# Reading a Nanobody Interface: Binding a DUF2635 Domain-Containing Protein

The target is a DUF2635 domain-containing protein from Desulfovibrionales, and the binder is a nanobody.

Target sequence: MAQNTLYLKPAKGRVVRDPRDGKALPEHGKPVLATSYWTRRLRDGDVEKTTAQAVKKAEDALAKIAKEE

Starting binder sequence: QVQLQESGGGLVQPGGSLRLSCAASGSTSSTNAMGWYRQTPGNQRELVATILSDERKVYADSLKGRFTISRENAENTVYLQMNSLKPEDTAIYYCKYYSISEEGEITPYWGQGTQVTVSS

Here is the predicted structure of the unmutated complex.
């Protein structure tokens, strides 16, 4: 079973919605399936590649800010 | 280095409204949080509201329903809508910006503050 996961974030100043749930891609990125939709967004410069590690670090930092408030 | 510019403070009568703005410029990060704190003389700064770059919001419990935080994605600008203002809301309001590095390191920056005075 092939698993084609990309970690994508919006290019700065862009709002890019995930067609699966209708929500905007978080600024720090999230995992998505490597579909033709996301491949086109990459080619067109609407999104950028990132990594699982970078996404986790961003989510951990945001959670820390949200909890320590 | 991040620079913060607050605006929108001033003198207002009880029951009135004000909208504070804070614009961040310089070496901003895409993962960040912005918010507002306030301080009265002799007291520590206290949270008013924080909005995360993924748009989650945190408010001080005592201010729920009267204050609304929002942000403008394209300009690194945060707003605080303050309604039904009371004399006890009189304070210096500080913008705070949390820069989050790719390593997950959080660095806070503070604005210079804007005075809000609620008085007859």
């Amino acid at each position: 079973m092939a698993q084609n996961t990309l970690y994508l974030k919006p290019a700065k100043g862009r709002v890019v919605r995930d067609p699966r749930d209708g929500k905007a891609l978080p600024e720090h990125g999230k995992p998505v399936l490597a579909t033709s939709y996301w491949t086109r967004r990459l080619r067109d410069g609407d999104v950028e590649k990132t990594t699982a590690q970078a996404v986790k670090k961003a989510e951990d930092a945001l959670a820390k800010i949200a909890k320590e408030e | 280095q991040v620079q913060l510019q607050e605006s929108g403070g001033g003198l207002v009568q009880p029951g009135g409204s004000l909208r504070l703005s804070c614009a961040a410029s310089g070496s901003t990060s895409s993962t960040n949080a912005m918010g507002w704190y306030r301080q009265t003389p002799g007291n520590q700064r206290e949270l008013v509201a924080t909005i995360l770059s993924d748009e989650r919001k945190v408010y001080a419990d005592s201010l729920k329903g009267r204050f609304t935080i929002s942000r403008e994605n394209a300009e690194n600008t945060v707003y605080l809508q303050m309604n039904s203002l009371k004399p006890e809301d009189t304070a210096i309001y500080y913008c705070k910006y949390y820069s989050i590095s790719e390593e997950g390191e959080i660095t806070p920056y503070w604005g210079q503050g804007t005075q809000v005075t609620v008085s007859s």

Both the structures and the binding outcomes in these notes are computed from models of the target and binder together; none of them is a measurement. Residues are numbered sequentially along each chain, so the nanobody numbers do not follow an antibody numbering scheme.

## CDR1 and CDR3 against the target helix

Binding with Ser30Met + Tyr98Ile is predicted to worsen, so the starting sequence remains the working design. In that design, the binder's Tyr98, in CDR3, rests against target Ile65 and hydrogen-bonds to target Glu69. Ser30, in CDR1, only grazes target Glu27. The model of the variant is too uncertain to read new contacts from. Isoleucine cannot make a side-chain hydrogen bond, so losing the link to Glu69 may contribute, but the two mutations are not separated.

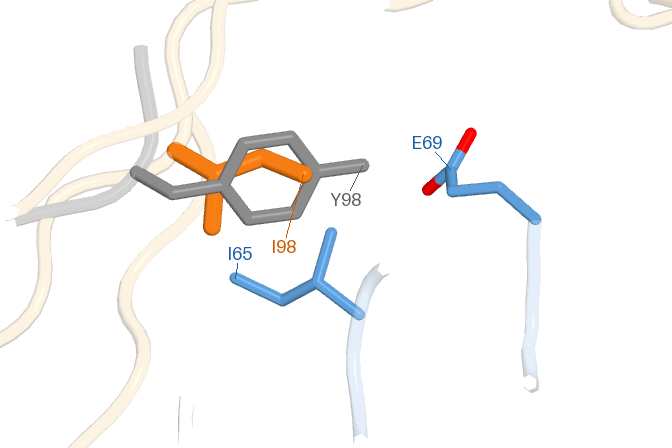
Close-up of Tyr98Ile with target residues Ile65 and Glu69; the old side chain is gray, the new one orange and the target blue. The close-ups each come from a single predicted structure, whose polar contacts are dashed; the text follows the consensus of the predictions, so the two can differ.

The next substitution set is Asn32Leu + Glu55Tyr, and by prediction it outperforms the working design and replaces it. Asn32, in CDR1, makes only a slight contact with target Leu62, whereas Leu32 lies against Ala58, Leu62 and Ile65 of the target helix. In CDR2, Glu55 has no steady partner. Tyr55 contacts target Ala24 and Glu27 and hydrogen-bonds to the backbone of Leu25. The whole binder also shifts, and Ser53 now bonds with Glu27, backbone to backbone, and with His28. A plausible reading is that a greasy side chain suits the greasy helix face better than a polar one, though the shift and the paired mutation prevent a clean assignment.

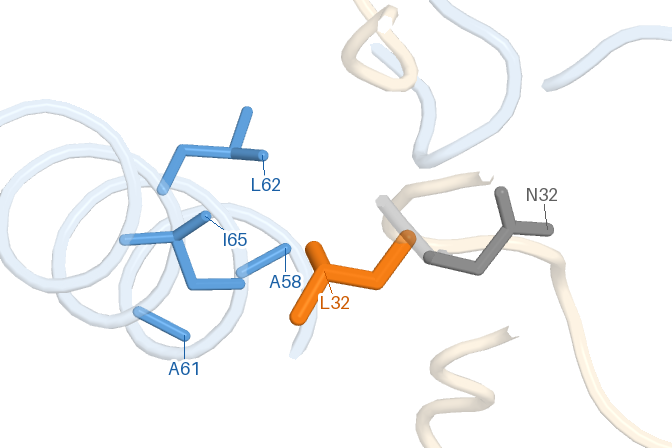
Close-up of Asn32Leu with target residues Ala58, Ala61, Leu62 and Ile65.

According to the prediction, the Ser30Trp + Leu32Phe variant binds the target far worse than the working design, which stays as it was. Ser30 had hydrogen-bonded to target Lys9. Trp30 instead lies against Lys9, Lys12 and Glu48 and bonds to the backbone of Pro10. Phe32 keeps all of Leu32's helix contacts and adds Ala61. On paper the interface grows, so the contacts do not explain the large loss. Two bulkier aromatic side chains may fit poorly here, but that is only an inference.

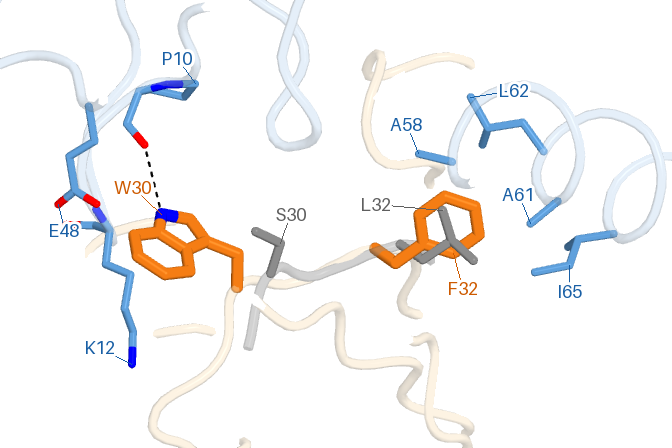
Close-up of Leu32Phe and Ser30Trp with target residues Pro10, Lys12, Glu48, Ala58, Ala61, Leu62 and Ile65.

## CDR2 and CDR3 near the target's C-terminal end

With Val58Leu + Tyr98Lys, the binder is expected to bind more tightly, and this becomes the working design. Val58, in CDR2, just reaches target Glu69, while the longer Leu58 makes a fuller contact with it. In CDR3, Tyr98 gives up its place against Ile65, and Lys98 only skims that residue. Elsewhere, Leu32 gains Ala61 and binder Glu102 gains Ala54, while Ser30 loses Lys9 and Ile106 loses Ala61. Lysine's positive charge may suit the acidic end of the target, where Glu68 and Glu69 sit, but neither mutation is tested alone.

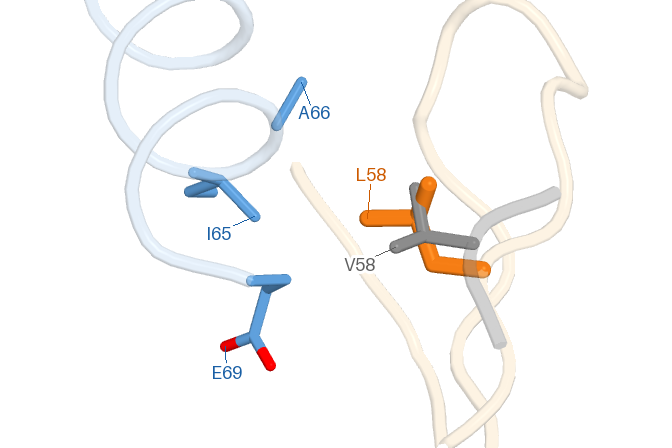
Close-up of Val58Leu with target residues Ile65, Ala66 and Glu69.

Binding with Ser53Asp + Glu102Asp + Gly104Ser is predicted to worsen, and the working design is kept. Asp53, in CDR2, retains Ser53's bonds to Glu27 and His28, adds one to the His28 backbone, and now presses against Glu27. In CDR3, Asp102 trades contact with Ala54 for a backbone hydrogen bond to Lys57, and Ser104 contacts Lys57 more fully than Gly104 did. Meanwhile Tyr55 loses its bond to the Leu25 backbone. One possible cost is the placement of acidic Asp53 beside acidic Glu27.

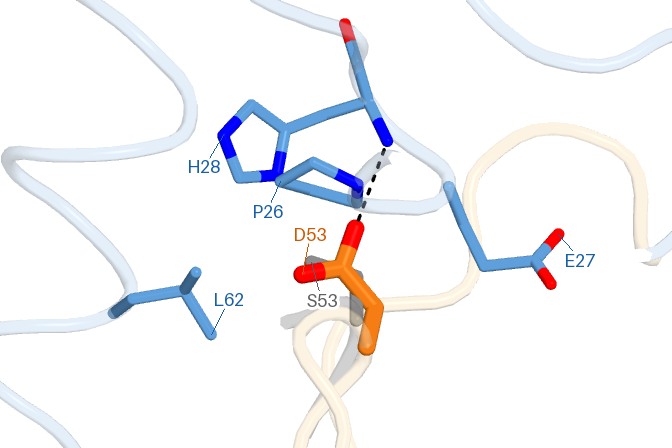
Close-up of Ser53Asp with target residues Pro26, Glu27, His28 and Leu62.

The substitution set Thr50Lys + Glu103Ala underperforms the working design in the prediction and is not carried forward. Thr50, in CDR2, has no steady target contact. Lys50 lies against Ile65 and hydrogen-bonds to its backbone. In CDR3, residue 103 keeps its backbone bond to target Lys57 after the change to alanine. Leu58, however, loses Glu69. The contacts do not settle why the balance is unfavorable; removing a negative charge near Lys57 is one possible cost.

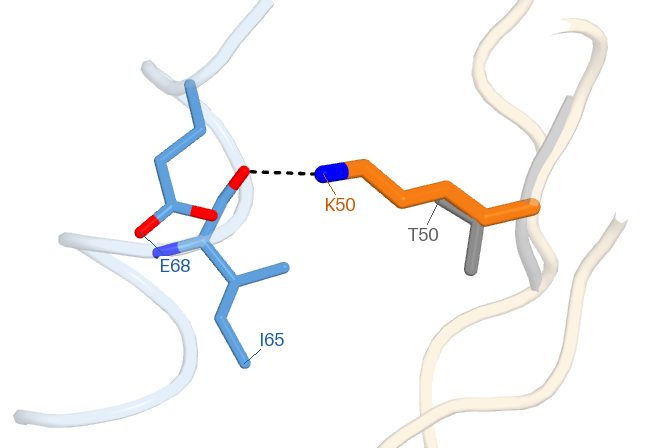
Close-up of Thr50Lys with target residues Ile65 and Glu68.

According to the prediction, the Ser30Met + Thr50Lys variant binds the target worse than the working design, which again stands. Ser30 has no steady partner in this pose, while Met30 rests against target His28. Lys50 repeats its bond to the Ile65 backbone and also touches Glu69. Lys98 gains a salt bridge with Glu68. Against these gains, Tyr55 loses its bond to the Leu25 backbone, Leu58 loses Glu69 and Ile100 loses Ala58. The losses may outweigh the gains, but the contacts alone cannot prove it.

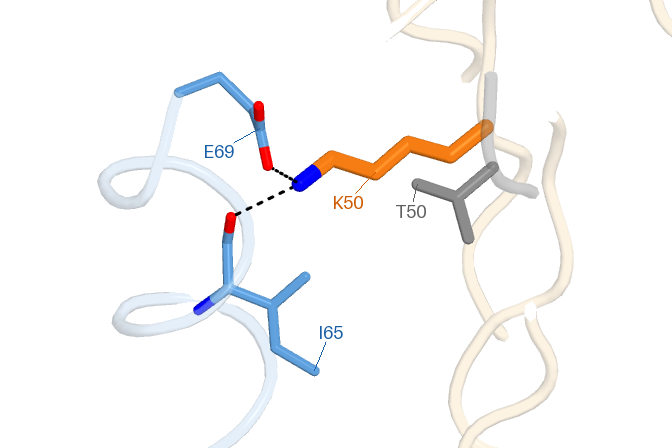
Close-up of Thr50Lys with target residues Ile65 and Glu69.

## The CDR1 edge, the CDR2 tip and the CDR3 loop

With Gly26Lys + Gly104Ala, the binder is expected to bind less tightly, so the working design does not change. Gly26, at the start of CDR1, makes a backbone hydrogen bond to target Lys12, and Lys26 has no steady contact. Ala104, in CDR3, gains contact with Gln53, Ala54 and Lys57, plus a backbone bond to Lys57. Leu32, though, loses Ala61 and Ile65. Placing a lysine near the target's own Lys12 may be unhelpful, since like charges repel.

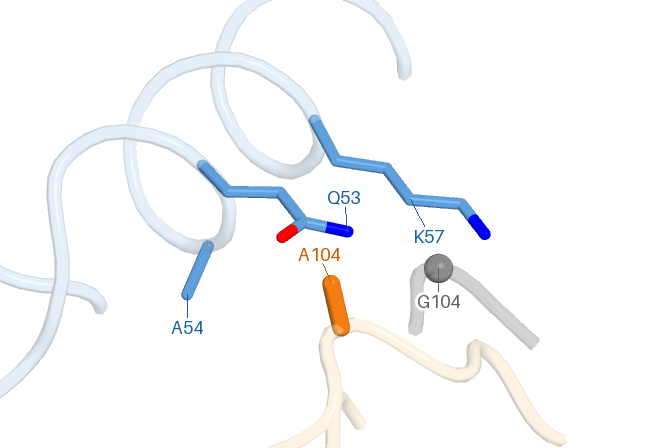
Close-up of Gly104Ala with target residues Gln53, Ala54 and Lys57.

Binding with Thr28Pro + Tyr55His is predicted to worsen, leaving the working design in place. Thr28, in CDR1, hydrogen-bonds to target Lys12, and Pro28 has no steady contact. At the CDR2 tip, His55 keeps Ala24 and the bond to the Leu25 backbone but loses Glu27. Proline's side chain cannot hydrogen-bond, which may account for part of the loss.

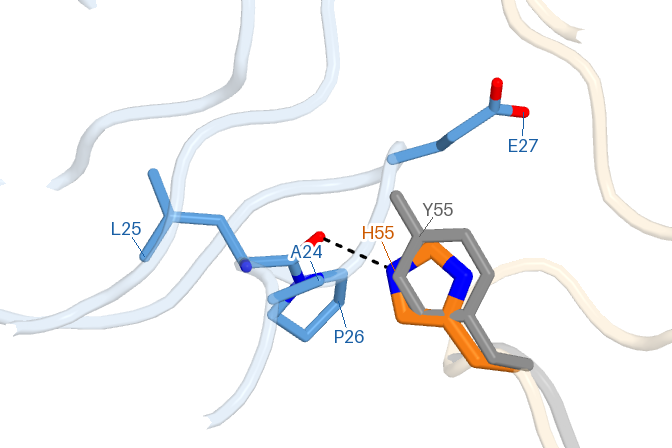
Close-up of Tyr55His with target residues Ala24, Leu25, Pro26 and Glu27.

Next comes Thr28Tyr + Leu58Arg, a substitution set that underperforms the working design in the prediction and is set aside. Tyr28 lies against Lys12 but no longer hydrogen-bonds to it. Arg58 keeps Leu58's contact with Glu69 and adds hydrogen bonds to the backbones of Ala66 and Glu69. These contacts look richer than before, so they do not explain the result.

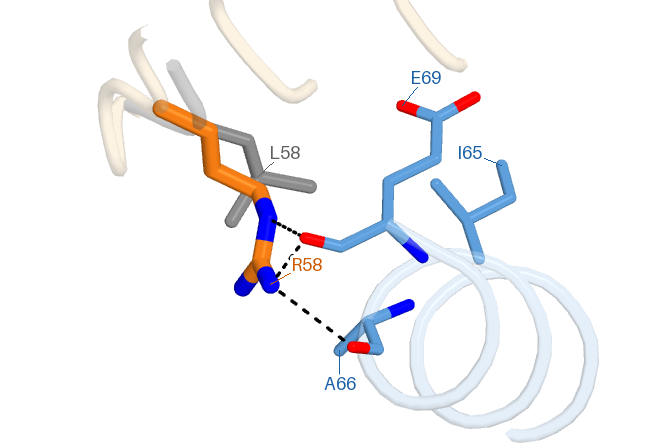
Close-up of Leu58Arg with target residues Ile65, Ala66 and Glu69.

According to the prediction, the Tyr55Phe + Ile100Gln variant binds the target worse than the working design, which is retained. Phe55 still contacts Ala24 and Glu27 but loses the bond to the Leu25 backbone, as expected for a side chain without a hydroxyl. In CDR3, Ile100 touches Ala58. Gln100 instead lies against Lys57 and bonds to the backbones of Lys57 and Ala58. The lost tyrosine bond is a reasonable suspect, but the glutamine may also contribute.

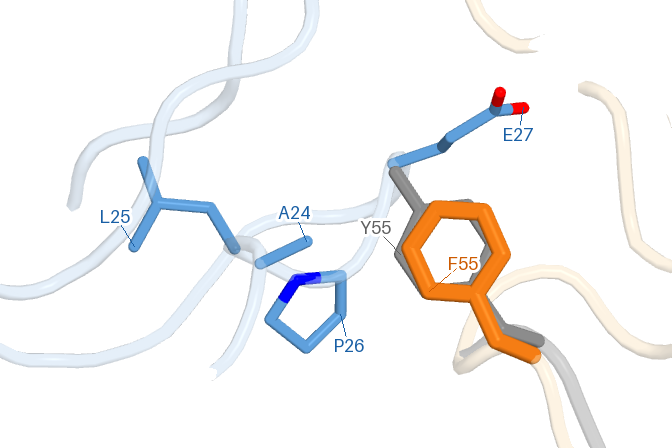
Close-up of Tyr55Phe with target residues Ala24, Leu25, Pro26 and Glu27.

With Thr28Glu + Arg56Met, the binder is expected to bind far less tightly, and the working design is unchanged. Before the change, Thr28 bonds to Lys12, and Arg56, in CDR2, only brushes Leu62 and Ala66. The variant cannot be placed reliably, so its contacts offer no explanation. An acidic residue near Lys12 might even have been expected to help, a reminder that local charge matching is not enough.

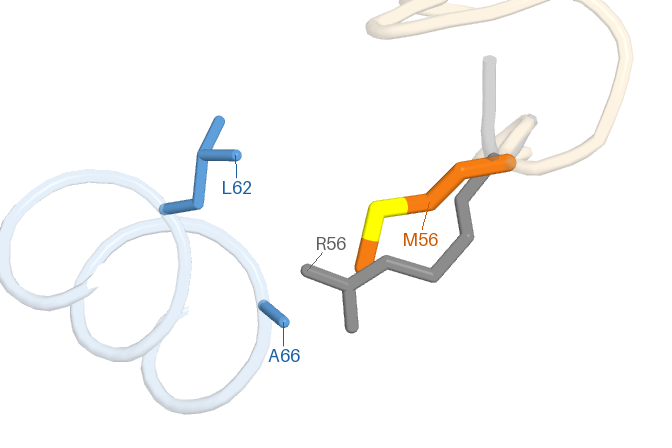
Close-up of Arg56Met, laid onto the earlier design's pose, with target residues Leu62 and Ala66.

Binding with Ser53Asp + Ile100Thr is predicted to worsen, so the working design stays. Asp53 makes the same set of contacts with Glu27 and His28 as it did alongside Glu102Asp and Gly104Ser. Thr100 exchanges Ile100's contact with Ala58 for a faint one with Ala61. Tyr55 loses both Glu27 and its bond to the Leu25 backbone. Acid beside acid at Asp53 and Glu27 is again a possible cost, alongside the smaller, more polar residue at 100.

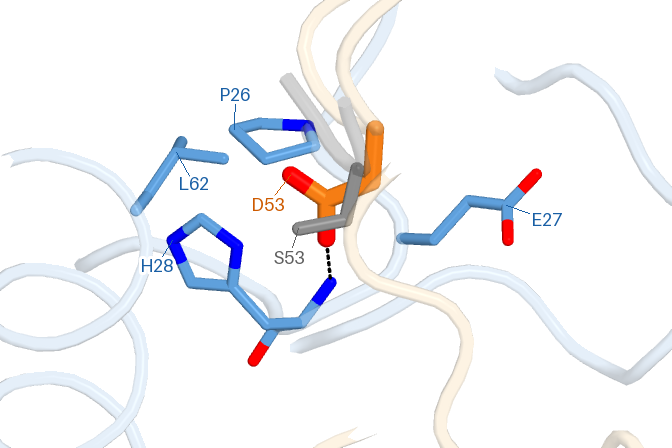
Close-up of Ser53Asp with target residues Pro26, Glu27, His28 and Leu62.

## CDR1 and CDR2 around Glu27 and the helix end

The substitution set Ser30Met + Met34Arg + Thr50Lys outperforms the working design in the prediction and takes its place. Met30 now lies against Lys9, Glu27 and His28. Met34, in CDR1, had no steady target contact, whereas Arg34 forms a salt bridge with Glu27. Lys50 hydrogen-bonds to the backbones of Ile65 and Glu68. Here a comparison is possible: Ser30Met + Thr50Lys was tried on the same parent without Met34Arg and was predicted to be worse. Adding Arg34 therefore makes the difference in that context, plausibly through its opposite charge to Glu27.

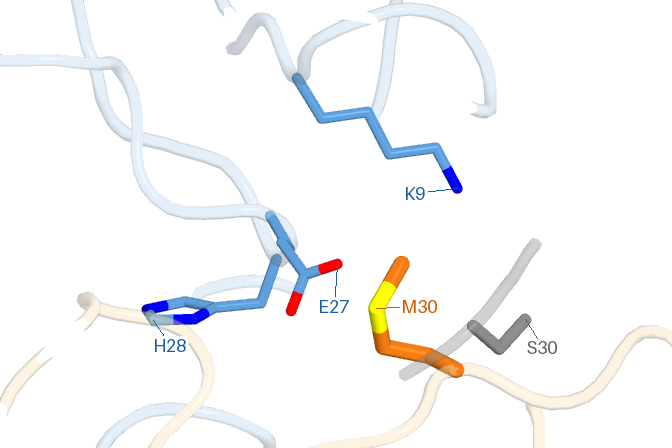
Close-up of Ser30Met with target residues Lys9, Glu27 and His28.

According to the prediction, the Met30Ser + Lys50Arg + Arg56Tyr variant binds the target far worse than the working design, which is kept. The mutations put at risk Met30's contacts with Lys9, Glu27 and His28, Lys50's bonds to the helix-end backbone, and Arg56's light touch on Leu62 and Ala66. No reliable pose emerges for the variant, so the contacts cannot show which change matters most.

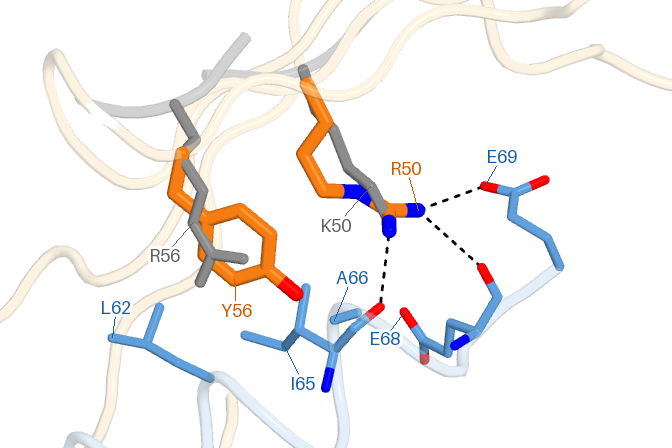
Close-up of Lys50Arg and Arg56Tyr with target residues Leu62, Ile65, Ala66, Glu68 and Glu69.

With Met30Asn + Thr31His, the binder is expected to bind about as tightly as before, and the working design is not replaced. Asn30 keeps only a slight contact with Lys9, while His31 skims Glu27 just as Thr31 did. Tyr37 gains contact with Glu69, and Tyr55 gains Leu25. These gains may offset what Met30 gives up.

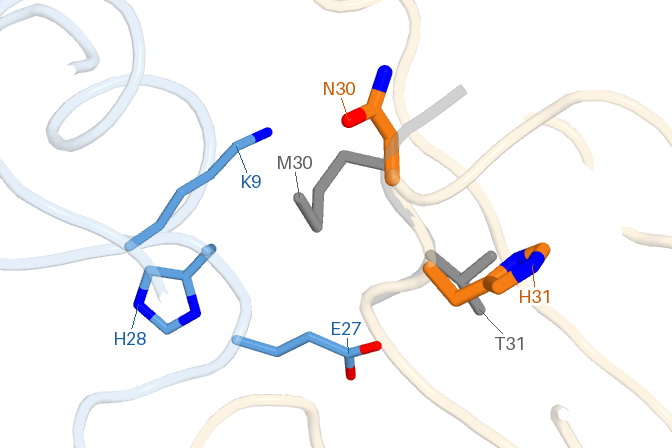
Close-up of Met30Asn and Thr31His with target residues Lys9, Glu27 and His28.

Binding with Leu32His + Lys50Arg + Leu58Ile is predicted to worsen greatly, and the working design stands. His32 keeps Ala58 but loses Ile65. Arg50 keeps its bond to the Ile65 backbone but loses the one to Glu68. Ile58 no longer has Leu58's contact with Ala66, and Met30 loses all three of its partners. The more polar histidine may suit the greasy helix less well, but three mutations share this result.

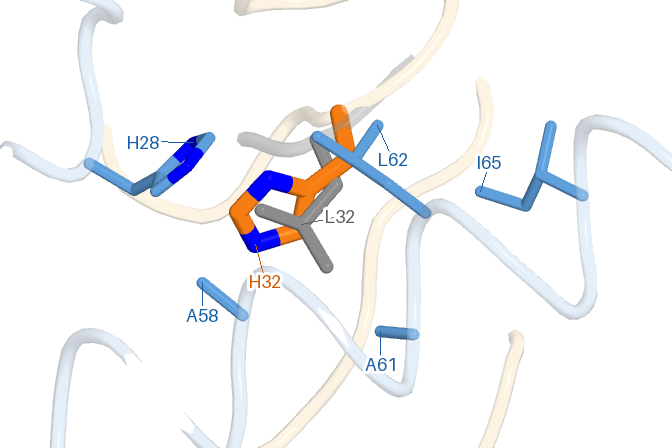
Close-up of Leu32His with target residues His28, Ala58, Ala61, Leu62 and Ile65.

The best design overall is the one that introduced Met34Arg. It carries Ser30Met, Asn32Leu, Met34Arg, Thr50Lys, Glu55Tyr, Val58Leu and Tyr98Lys, and it is predicted to bind far better than the starting sequence.

Final binder sequence: QVQLQESGGGLVQPGGSLRLSCAASGSTSMTLARGWYRQTPGNQRELVAKILSDYRKLYADSLKGRFTISRENAENTVYLQMNSLKPEDTAIYYCKYKSISEEGEITPYWGQGTQVTVSS

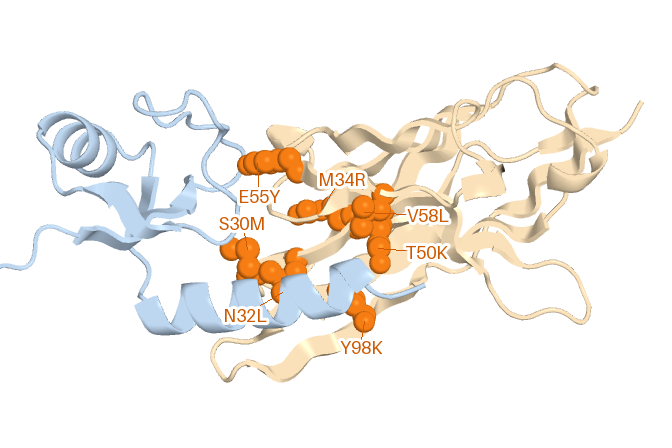
The whole final complex, with the target pale blue, the binder pale orange and the side chains that differ from the start shown as orange spheres.

## What this target wants from a binder

The predictions favor a greasy center with charged and hydrogen-bonding residues around it. At position 32, they favor leucine against the helix face formed by Ala58 and Ile65. Asparagine, phenylalanine and histidine all belong to weaker predicted designs, though always with other changes. Leucine also looks best at 58, where valine, arginine and isoleucine fare less well, with the same caution.

Around target Glu27, the clearest lesson is Arg34, whose benefit is isolated when Met30 and Lys50 are present. Ser53 is best left alone, since both designs with Asp53 are predicted to be worse. Tyr55 combines contact with Ala24 and Glu27 and a bond to the Leu25 backbone; histidine and phenylalanine each keep only part of that.

At the helix end, Lys50 helps only in company: it sits in two weaker designs before appearing in the best one. Arginine there accompanies two large predicted losses. Lys98 can pair with Glu68 in the final model, but its own contribution is not isolated. Position 30 is more forgiving, as asparagine performs about as well as methionine when paired with His31.

The predictions advise against replacing Thr28, Arg56 or Ile100 with the residues tried here, although every such test included another mutation. More broadly, they caution against judging a design by added contacts alone, because several variants gain contacts and are still predicted to bind less well.